Side-chain replacements in a minibinder against cytochrome b-c1 complex subunit 7

A helical phenylalanine, ringed by binder side chains, marked one end of the site on the target, cytochrome b-c1 complex subunit 7. All structures were computed, and effects on binding were judged in silico rather than measured.

Target sequence: MSKYVARVGPAVFSKLGKWAYNMSGFNQYGLYRDDCLYENEDVAEAVRRLPRKLYDERNYRILRALHLSMTKTILPKEQWTKYEEDIKYLEPYLNEVQKEREEREEWSKTH

Starting binder, 84 residues: SLEDEVKRAFDEAHRRDSEKAGSIKEVRSATRMIIDLIEYLDANEESQSKDDLVAAVSQREREVGVPDPAFPRFFSLLRALVLQ

Computed backbone of the complex, before any changes:
Amino acid sequence: MSKYVARVGPAVFSKLGKWAYNMSGFNQYGLYRDDCLYENEDVAEAVRRLPRKLYDERNYRILRALHLSMTKTILPKEQWTKYEEDIKYLEPYLNEVQKEREEREEWSKTH
Amino acid sequence: SLEDEVKRAFDEAHRRDSEKAGSIKEVRSATRMIIDLIEYLDANEESQSKDDLVAAVSQREREVGVPDPAFPRFFSLLRALVLQ
């Protein structure tokens, strides 16, 4: 099918996202993207809700990254967080925290 | 290319943002939000109109704010890439 022209297709944003992830630098410290969230009240509550395993693994990754940062080193490349394996582990909990806040605010407006 | 211009704008915005953060643990959430936005565009490119995707980019720009002049340039170029 030679009638198809070059397209701004699925690959352009897929490649751009992977490139941007790898340029951000946190993966070289073994961090997941959700480890890097600014810890406002909602994020802190979401973290408190994590299952024990996820909570402990998060603490380990952050402590390791702090040590690497203080010594100005990075992990060996084989240990870098891979884009394809980065799990948004906090997102379900953060979404629930934010939903509950919105529901409380709506209740306050009607009373 | 437009894609290359987007990459250069991202790199500059990320570099400037990182210099202000001072700590790797506190990598600026702006960079993370932009990565999430690009993934949103990837996932929705075939299911939403280009106008809807441009609106999503503009909404994310408002959420990021304008911490550095490099960010408005990045978002402008990203919208152009969506429309291409």

Binder helices 1 and 2 lay along the target, and helix 4 joined helix 2 around target F13. Each design was compared with its parent, the best binder up to that point.

Design 1 replaced R with F at position 28, a helix 2 site with no stable target contact. Predicted affinity exceeded the parent's, and F28 was kept. The ring lay against target S24, G25, F26, Y29, L31 and C36, a largely nonpolar patch that probably suited it better than a flexible, charged chain.

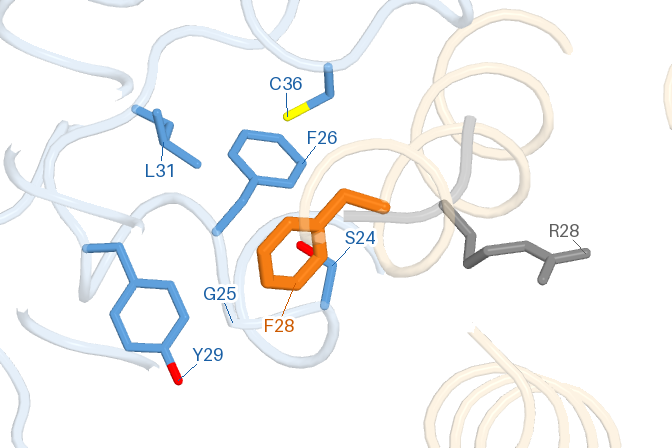
R (gray) to F (orange) at position 28, with the old binder overlaid on the new pose and target S24, G25, F26, Y29, L31 and C36 in blue. Here and below, any dashes link polar atoms that lie close in one sampled model; the discussion ignores those that don't recur across predictions.

Design 2 combined F to W at position 10 with E to Y at position 39. F10 had touched target W19 and A20, while E39 had formed salt bridges with target R33 and K88 and a hydrogen bond with Y83. The variant was predicted to engage the target far less strongly and was dropped. W10 lost target A20, and Y39 met target G17, R33 and Y83 without the polar bonds. Either loss could have been responsible.

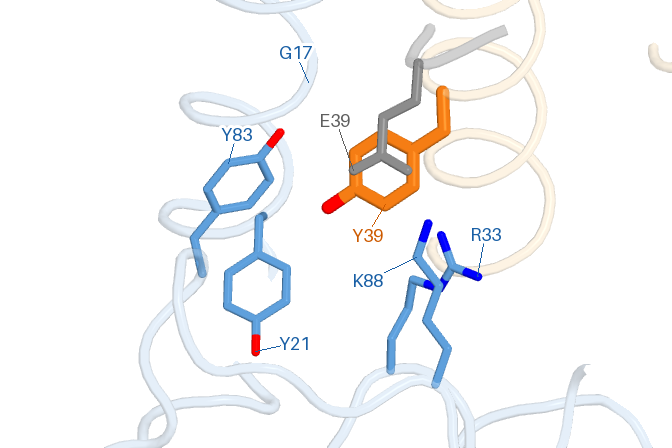
E to Y at position 39, with target G17, Y21, R33, Y83 and K88.

Design 3 changed F to E at position 28, on the patch around target F26, and S to E at position 29, which had grazed target C36 and Y38. Computed affinity was lower, so the parent stayed. E28 held only target F26 and C36, E29 rested on target Y38, and binder R32 lost its polar bonds. A carboxylate probably covered the patch poorly, though neither replacement was tested alone.

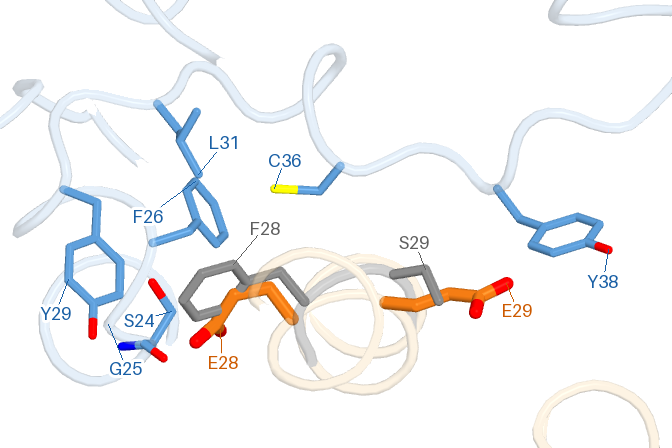
F to E at position 28 and S to E at position 29, with target S24, G25, F26, Y29, L31, C36 and Y38.

Design 4 replaced D with L at position 11 in helix 1, where the aspartate had just reached target M23. It performed better than the parent in the prediction, and L11 was carried forward. Leucine settled against target W19 and M23, plausibly giving both hydrophobic side chains a better partner, although binder F28 slipped off target S24.

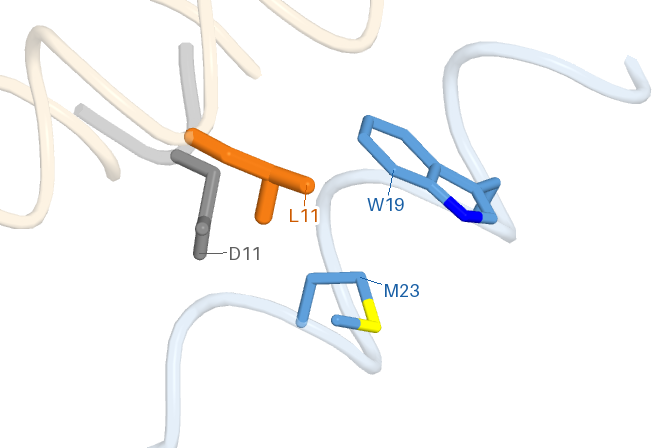
D to L at position 11, with target W19 and M23.

Design 5 changed E to A at position 39, the partner of target R33, Y83 and K88. The binder was expected to rank below the parent and was set aside. Alanine made no lasting contact, which suggested that the reach and polar bonds of glutamate had been useful.

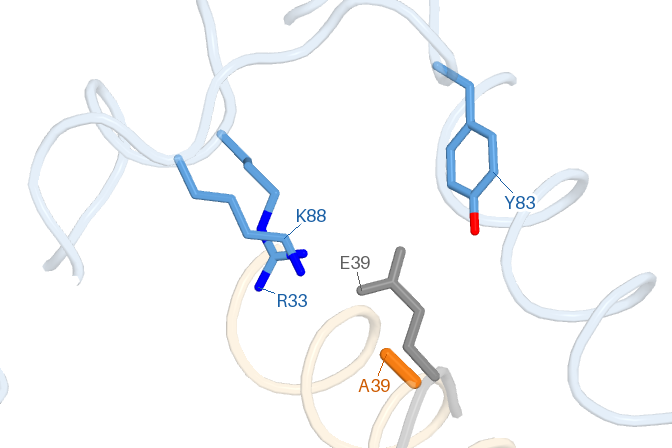
E to A at position 39, with target R33, Y83 and K88.

Design 6 replaced L with F at position 41, a helix 2 contact of target F13. Modelled affinity trailed the parent's by a wide margin, and L41 stayed. F41 found no steady partner, binder E45 left target F13, and binder D42 lost its hydrogen bond to the target S14 backbone. The ring may have been too bulky for this corner.

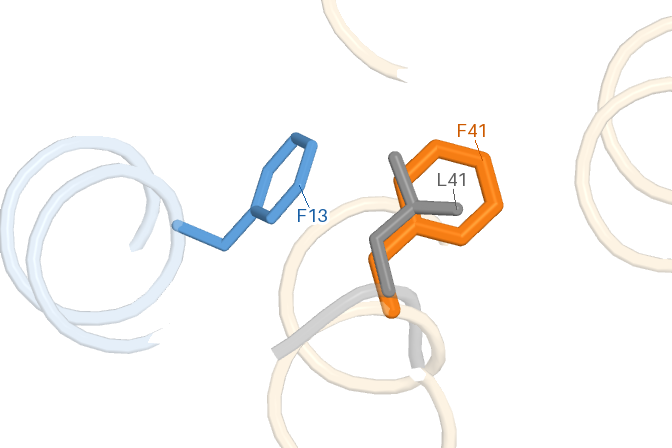
L to F at position 41, with target F13.

Design 7 paired R to E at position 32 with E to Q at position 39. R32 had bonded to target D34 and the R33 backbone and touched L37; E39 had bonded to target R33, Y83 and K88. Predicted engagement was weaker, and the pair was dropped. E32 formed a salt bridge with target R33, and Q39 hydrogen-bonded to target Y83 and K88. The new interactions apparently did not repay the lost salt bridges.

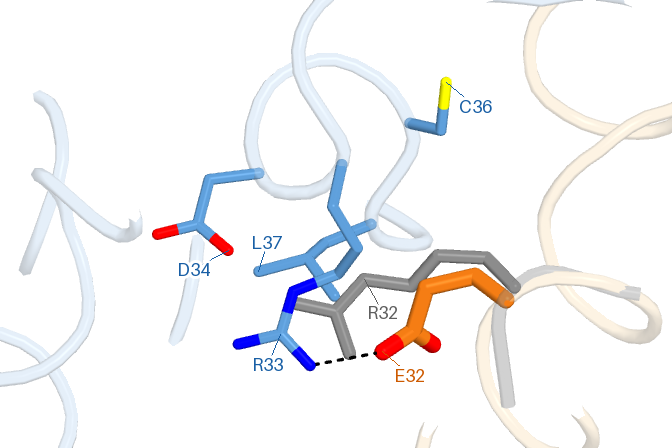
R to E at position 32, with target R33, D34, C36 and L37.

Design 8 changed K to F at position 25 in helix 2. The lysine had paired with the target's own E39 but also sat near positively charged target R58. Computed affinity was higher, and this became the parent. F25 leaned on target L31 and L66. Nonpolar contact and relief of repulsion probably outweighed the losses, which included the salt bridge and the contacts of binder I24 with target A65 and L66.

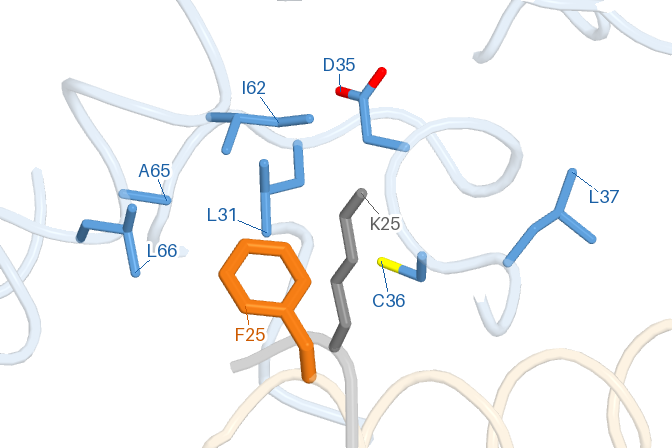
K to F at position 25, with target L31, D35, C36, L37, I62, A65 and L66.

Design 9 combined E to L at position 3, which had touched target V12, with F to I at position 28, on the target F26 patch. It performed worse in the prediction and was not kept. L3 met target L16 instead, and I28 lost target G25, Y29 and L31. The result hinted that position 28 needed breadth as well as hydrophobicity, although L3 may have contributed.

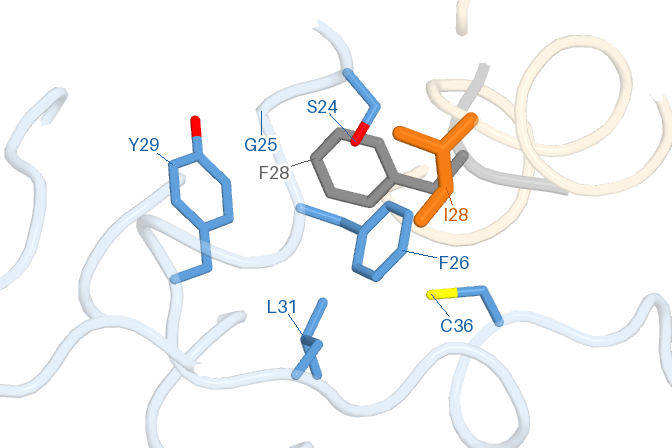
F to I at position 28, with target S24, G25, F26, Y29, L31 and C36.

Design 10 replaced K with W at position 7, where helix 1 lay against target L16 and W19. Its expected rank as a binder was far below the parent's, so K7 stayed. Tryptophan kept the same partners, leaving the drop unexplained locally. Losses elsewhere, including the hydrogen bond from binder H14 to the target S24 backbone, suggested that its bulk disturbed the wider fit.

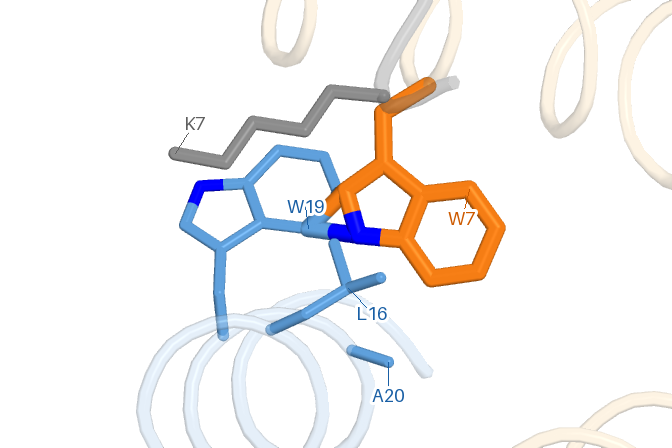
K to W at position 7, with target L16, W19 and A20.

Design 11 changed F to I at position 10, the helix 1 contact of target W19 and A20. Predicted affinity fell short of the parent's, and F10 was retained. Isoleucine reached only target W19, and binder H14 no longer rested on target S24. Like tryptophan earlier, it missed target A20, so the shape of phenylalanine seemed to matter.

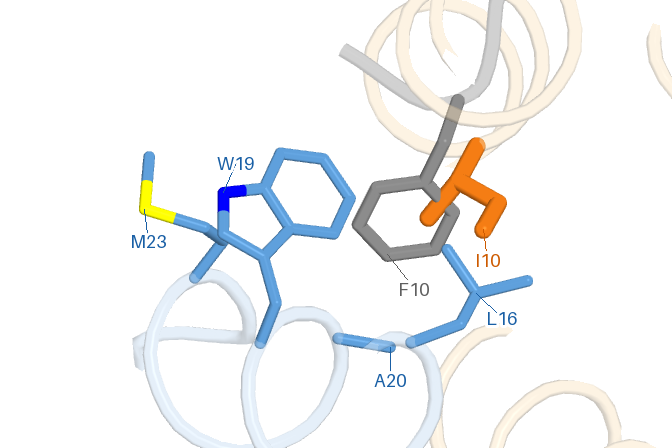
F to I at position 10, with target L16, W19, A20 and M23.

Design 12 joined I to A at position 24, which had touched target Y29 and S69, with F to Y at position 28, on the target F26 patch. The variant was modelled as engaging less strongly and was dropped. Y28 preserved the contacts of phenylalanine, whereas A24 fell out of reach. Lost packing was a plausible cause, but a cost from the added hydroxyl could not be excluded.

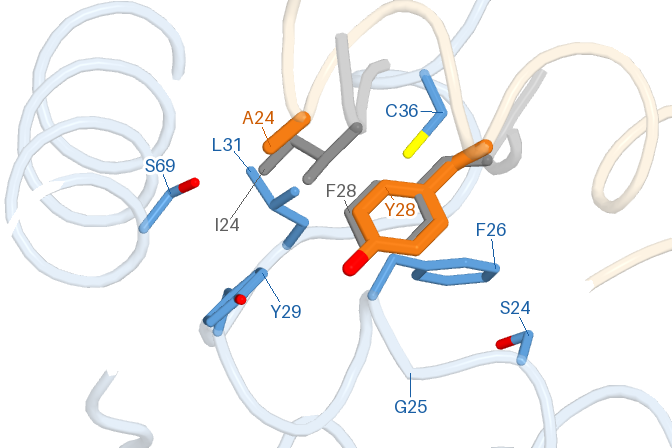
F to Y at position 28 and I to A at position 24, with target S24, G25, F26, Y29, L31, C36 and S69.

Design 13 changed R to K at position 32 and E to D at position 46, both in helix 2. R32 had contacted target R33, D34, C36 and L37, and E46 had touched target R7. Computed affinity was similar, and the parent stayed. Lysine kept the salt bridge with target D34, while the shorter D46 let go of target R7, apparently at little net cost.

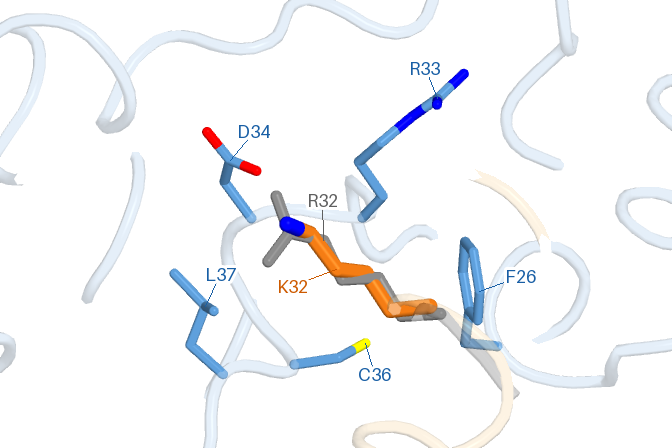
R to K at position 32, with target F26, R33, D34, C36 and L37.

Design 14 combined E to M at position 39, the partner of target R33, Y83 and K88, with E to D at position 46, beside target R7. Its predicted performance was worse, and it was discarded. Methionine touched target R33 and Y83 without polar bonds, and D46 only brushed target R7. The decline fitted the earlier alanine result, which also pointed to a need for polar bonding at position 39.

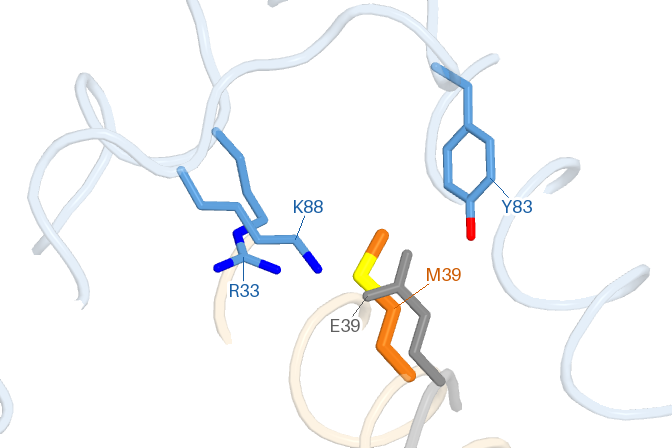
E to M at position 39, with target R33, Y83 and K88.

Design 15 replaced L with K at position 78 in helix 4, where leucine had only skimmed target F13 and L16. The binder was expected to rank far below the parent and was not kept. Lysine made no stable contact, the binder shifted on the target, and binder L11, I24 and I38 lost contacts. L78 may have supported the binder's own helical packing, where a charge would be costly.

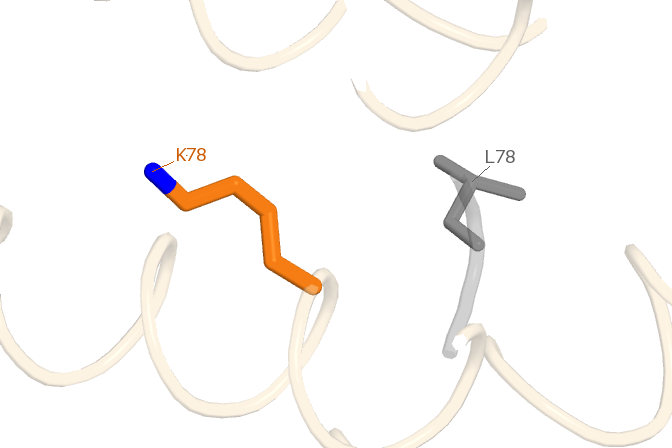
L to K at position 78, with the old binder overlaid on the new pose and no target residue near enough to draw.

Design 16 changed L to R at position 41 and L to V at position 81, which had flanked target F13 from helices 2 and 4. Predicted affinity trailed far behind the parent's, and both leucines stayed. Neither new residue held the target, the pose moved, and binder I38 also left target F13. Together the replacements probably opened the nonpolar enclosure around that ring.

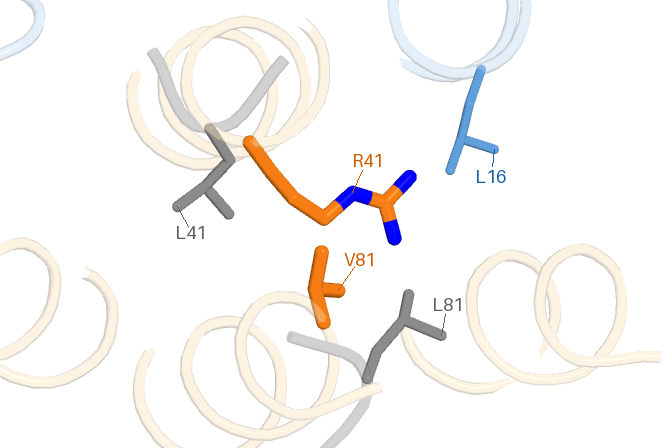
L to V at position 81 and L to R at position 41, with the old binder overlaid on the new pose and target L16 drawn.

Design 17 replaced E with N at position 46, next to target R7. It was predicted to engage the target about as strongly as the parent, which was retained. Both N46 and binder D42 lost their interactions with target R7, suggesting that this edge contributed little.

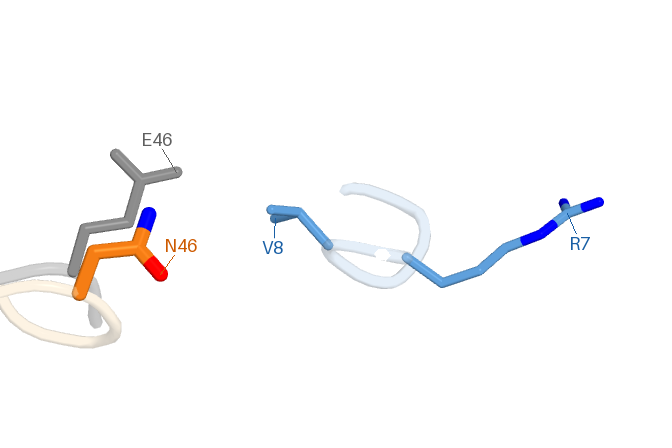
E to N at position 46, with target R7 and V8.

Design 18 paired T to F at position 31 with R to V at position 32. T31 had rested on target S24, and R32 had bridged to target D34 while touching R33, C36 and L37. Computed affinity was higher, and both were carried forward. F31 only grazed target S24, while V32 met target F26 and R33. Binder F10 gained target M23 and binder F25 gained target C36, although binder E39 lost its salt bridge with target R33. Closer nonpolar packing may have outweighed the lost charge pairs, but neither replacement could be credited alone.

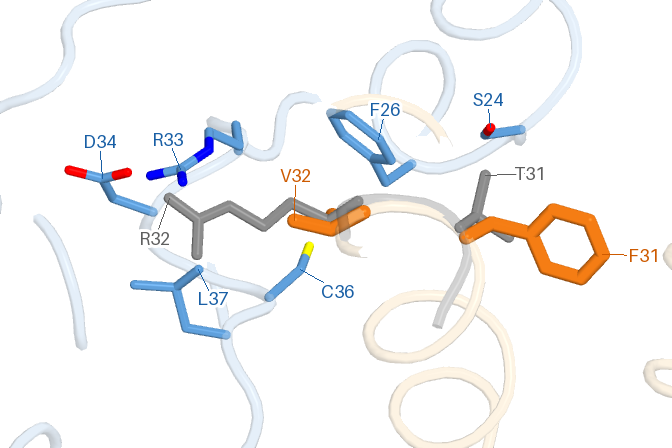
R to V at position 32 and T to F at position 31, with target S24, F26, R33, D34, C36 and L37.

Design 19 changed S to R at position 29, which had touched target Y38. It performed on par with the parent in the prediction, and S29 stayed. Arginine met the same tyrosine, and its length and charge seemed to add nothing.

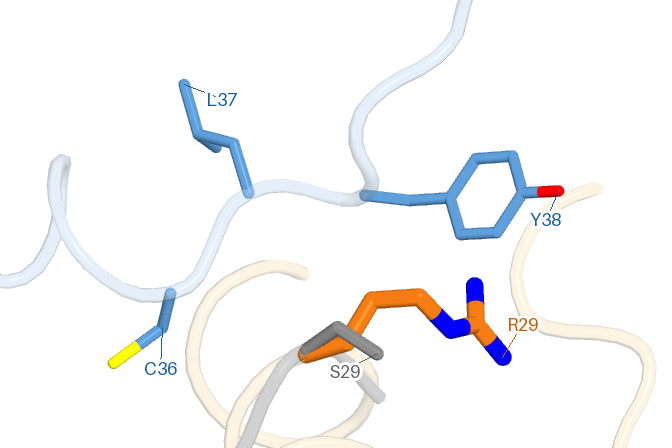
S to R at position 29, with target C36, L37 and Y38.

The best binder overall was design 18, predicted to bind far better than the start. It carried L11, F25, F28, F31 and V32.

Final sequence: SLEDEVKRAFLEAHRRDSEKAGSIFEVFSAFVMIIDLIEYLDANEESQSKDDLVAAVSQREREVGVPDPAFPRFFSLLRALVLQ

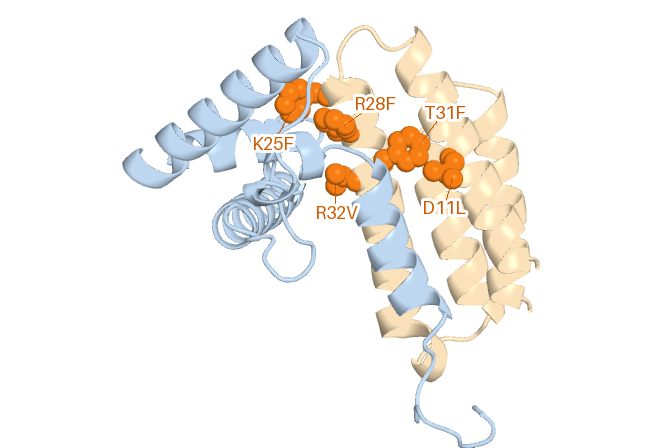
The final complex, with the target pale blue, the binder pale orange and side chains that differ from the start as orange spheres.

The predictions favored a binder that covered the target's nonpolar patches with closely fitting side chains. On helix 2, that meant phenylalanine at position 28 against target G25, F26, L31 and C36, and another at position 25 reaching target I62 and L66, with I24 alongside. On helix 1, it meant F10 and L11 against target W19 and M23. Around target F13, the favored binder kept aliphatic I38, L41, L81 and V82, with L78 behind them. Glutamate was preferred at position 39, where it still hydrogen-bonded to target Y83 in the final design, and binder F31 and V32 were favored as a pair. Positions 29 and 46 tolerated some polar alternatives.

The predictions most strongly disfavored larger rings at positions 7 and 41, a charge at position 78, R41 combined with V81, and W10 combined with Y39. Designs that removed the ring at position 10 or 28, or the carboxylate at position 39, also fell behind. Added hydrophobicity was favored only where the shape of the side chain suited the site.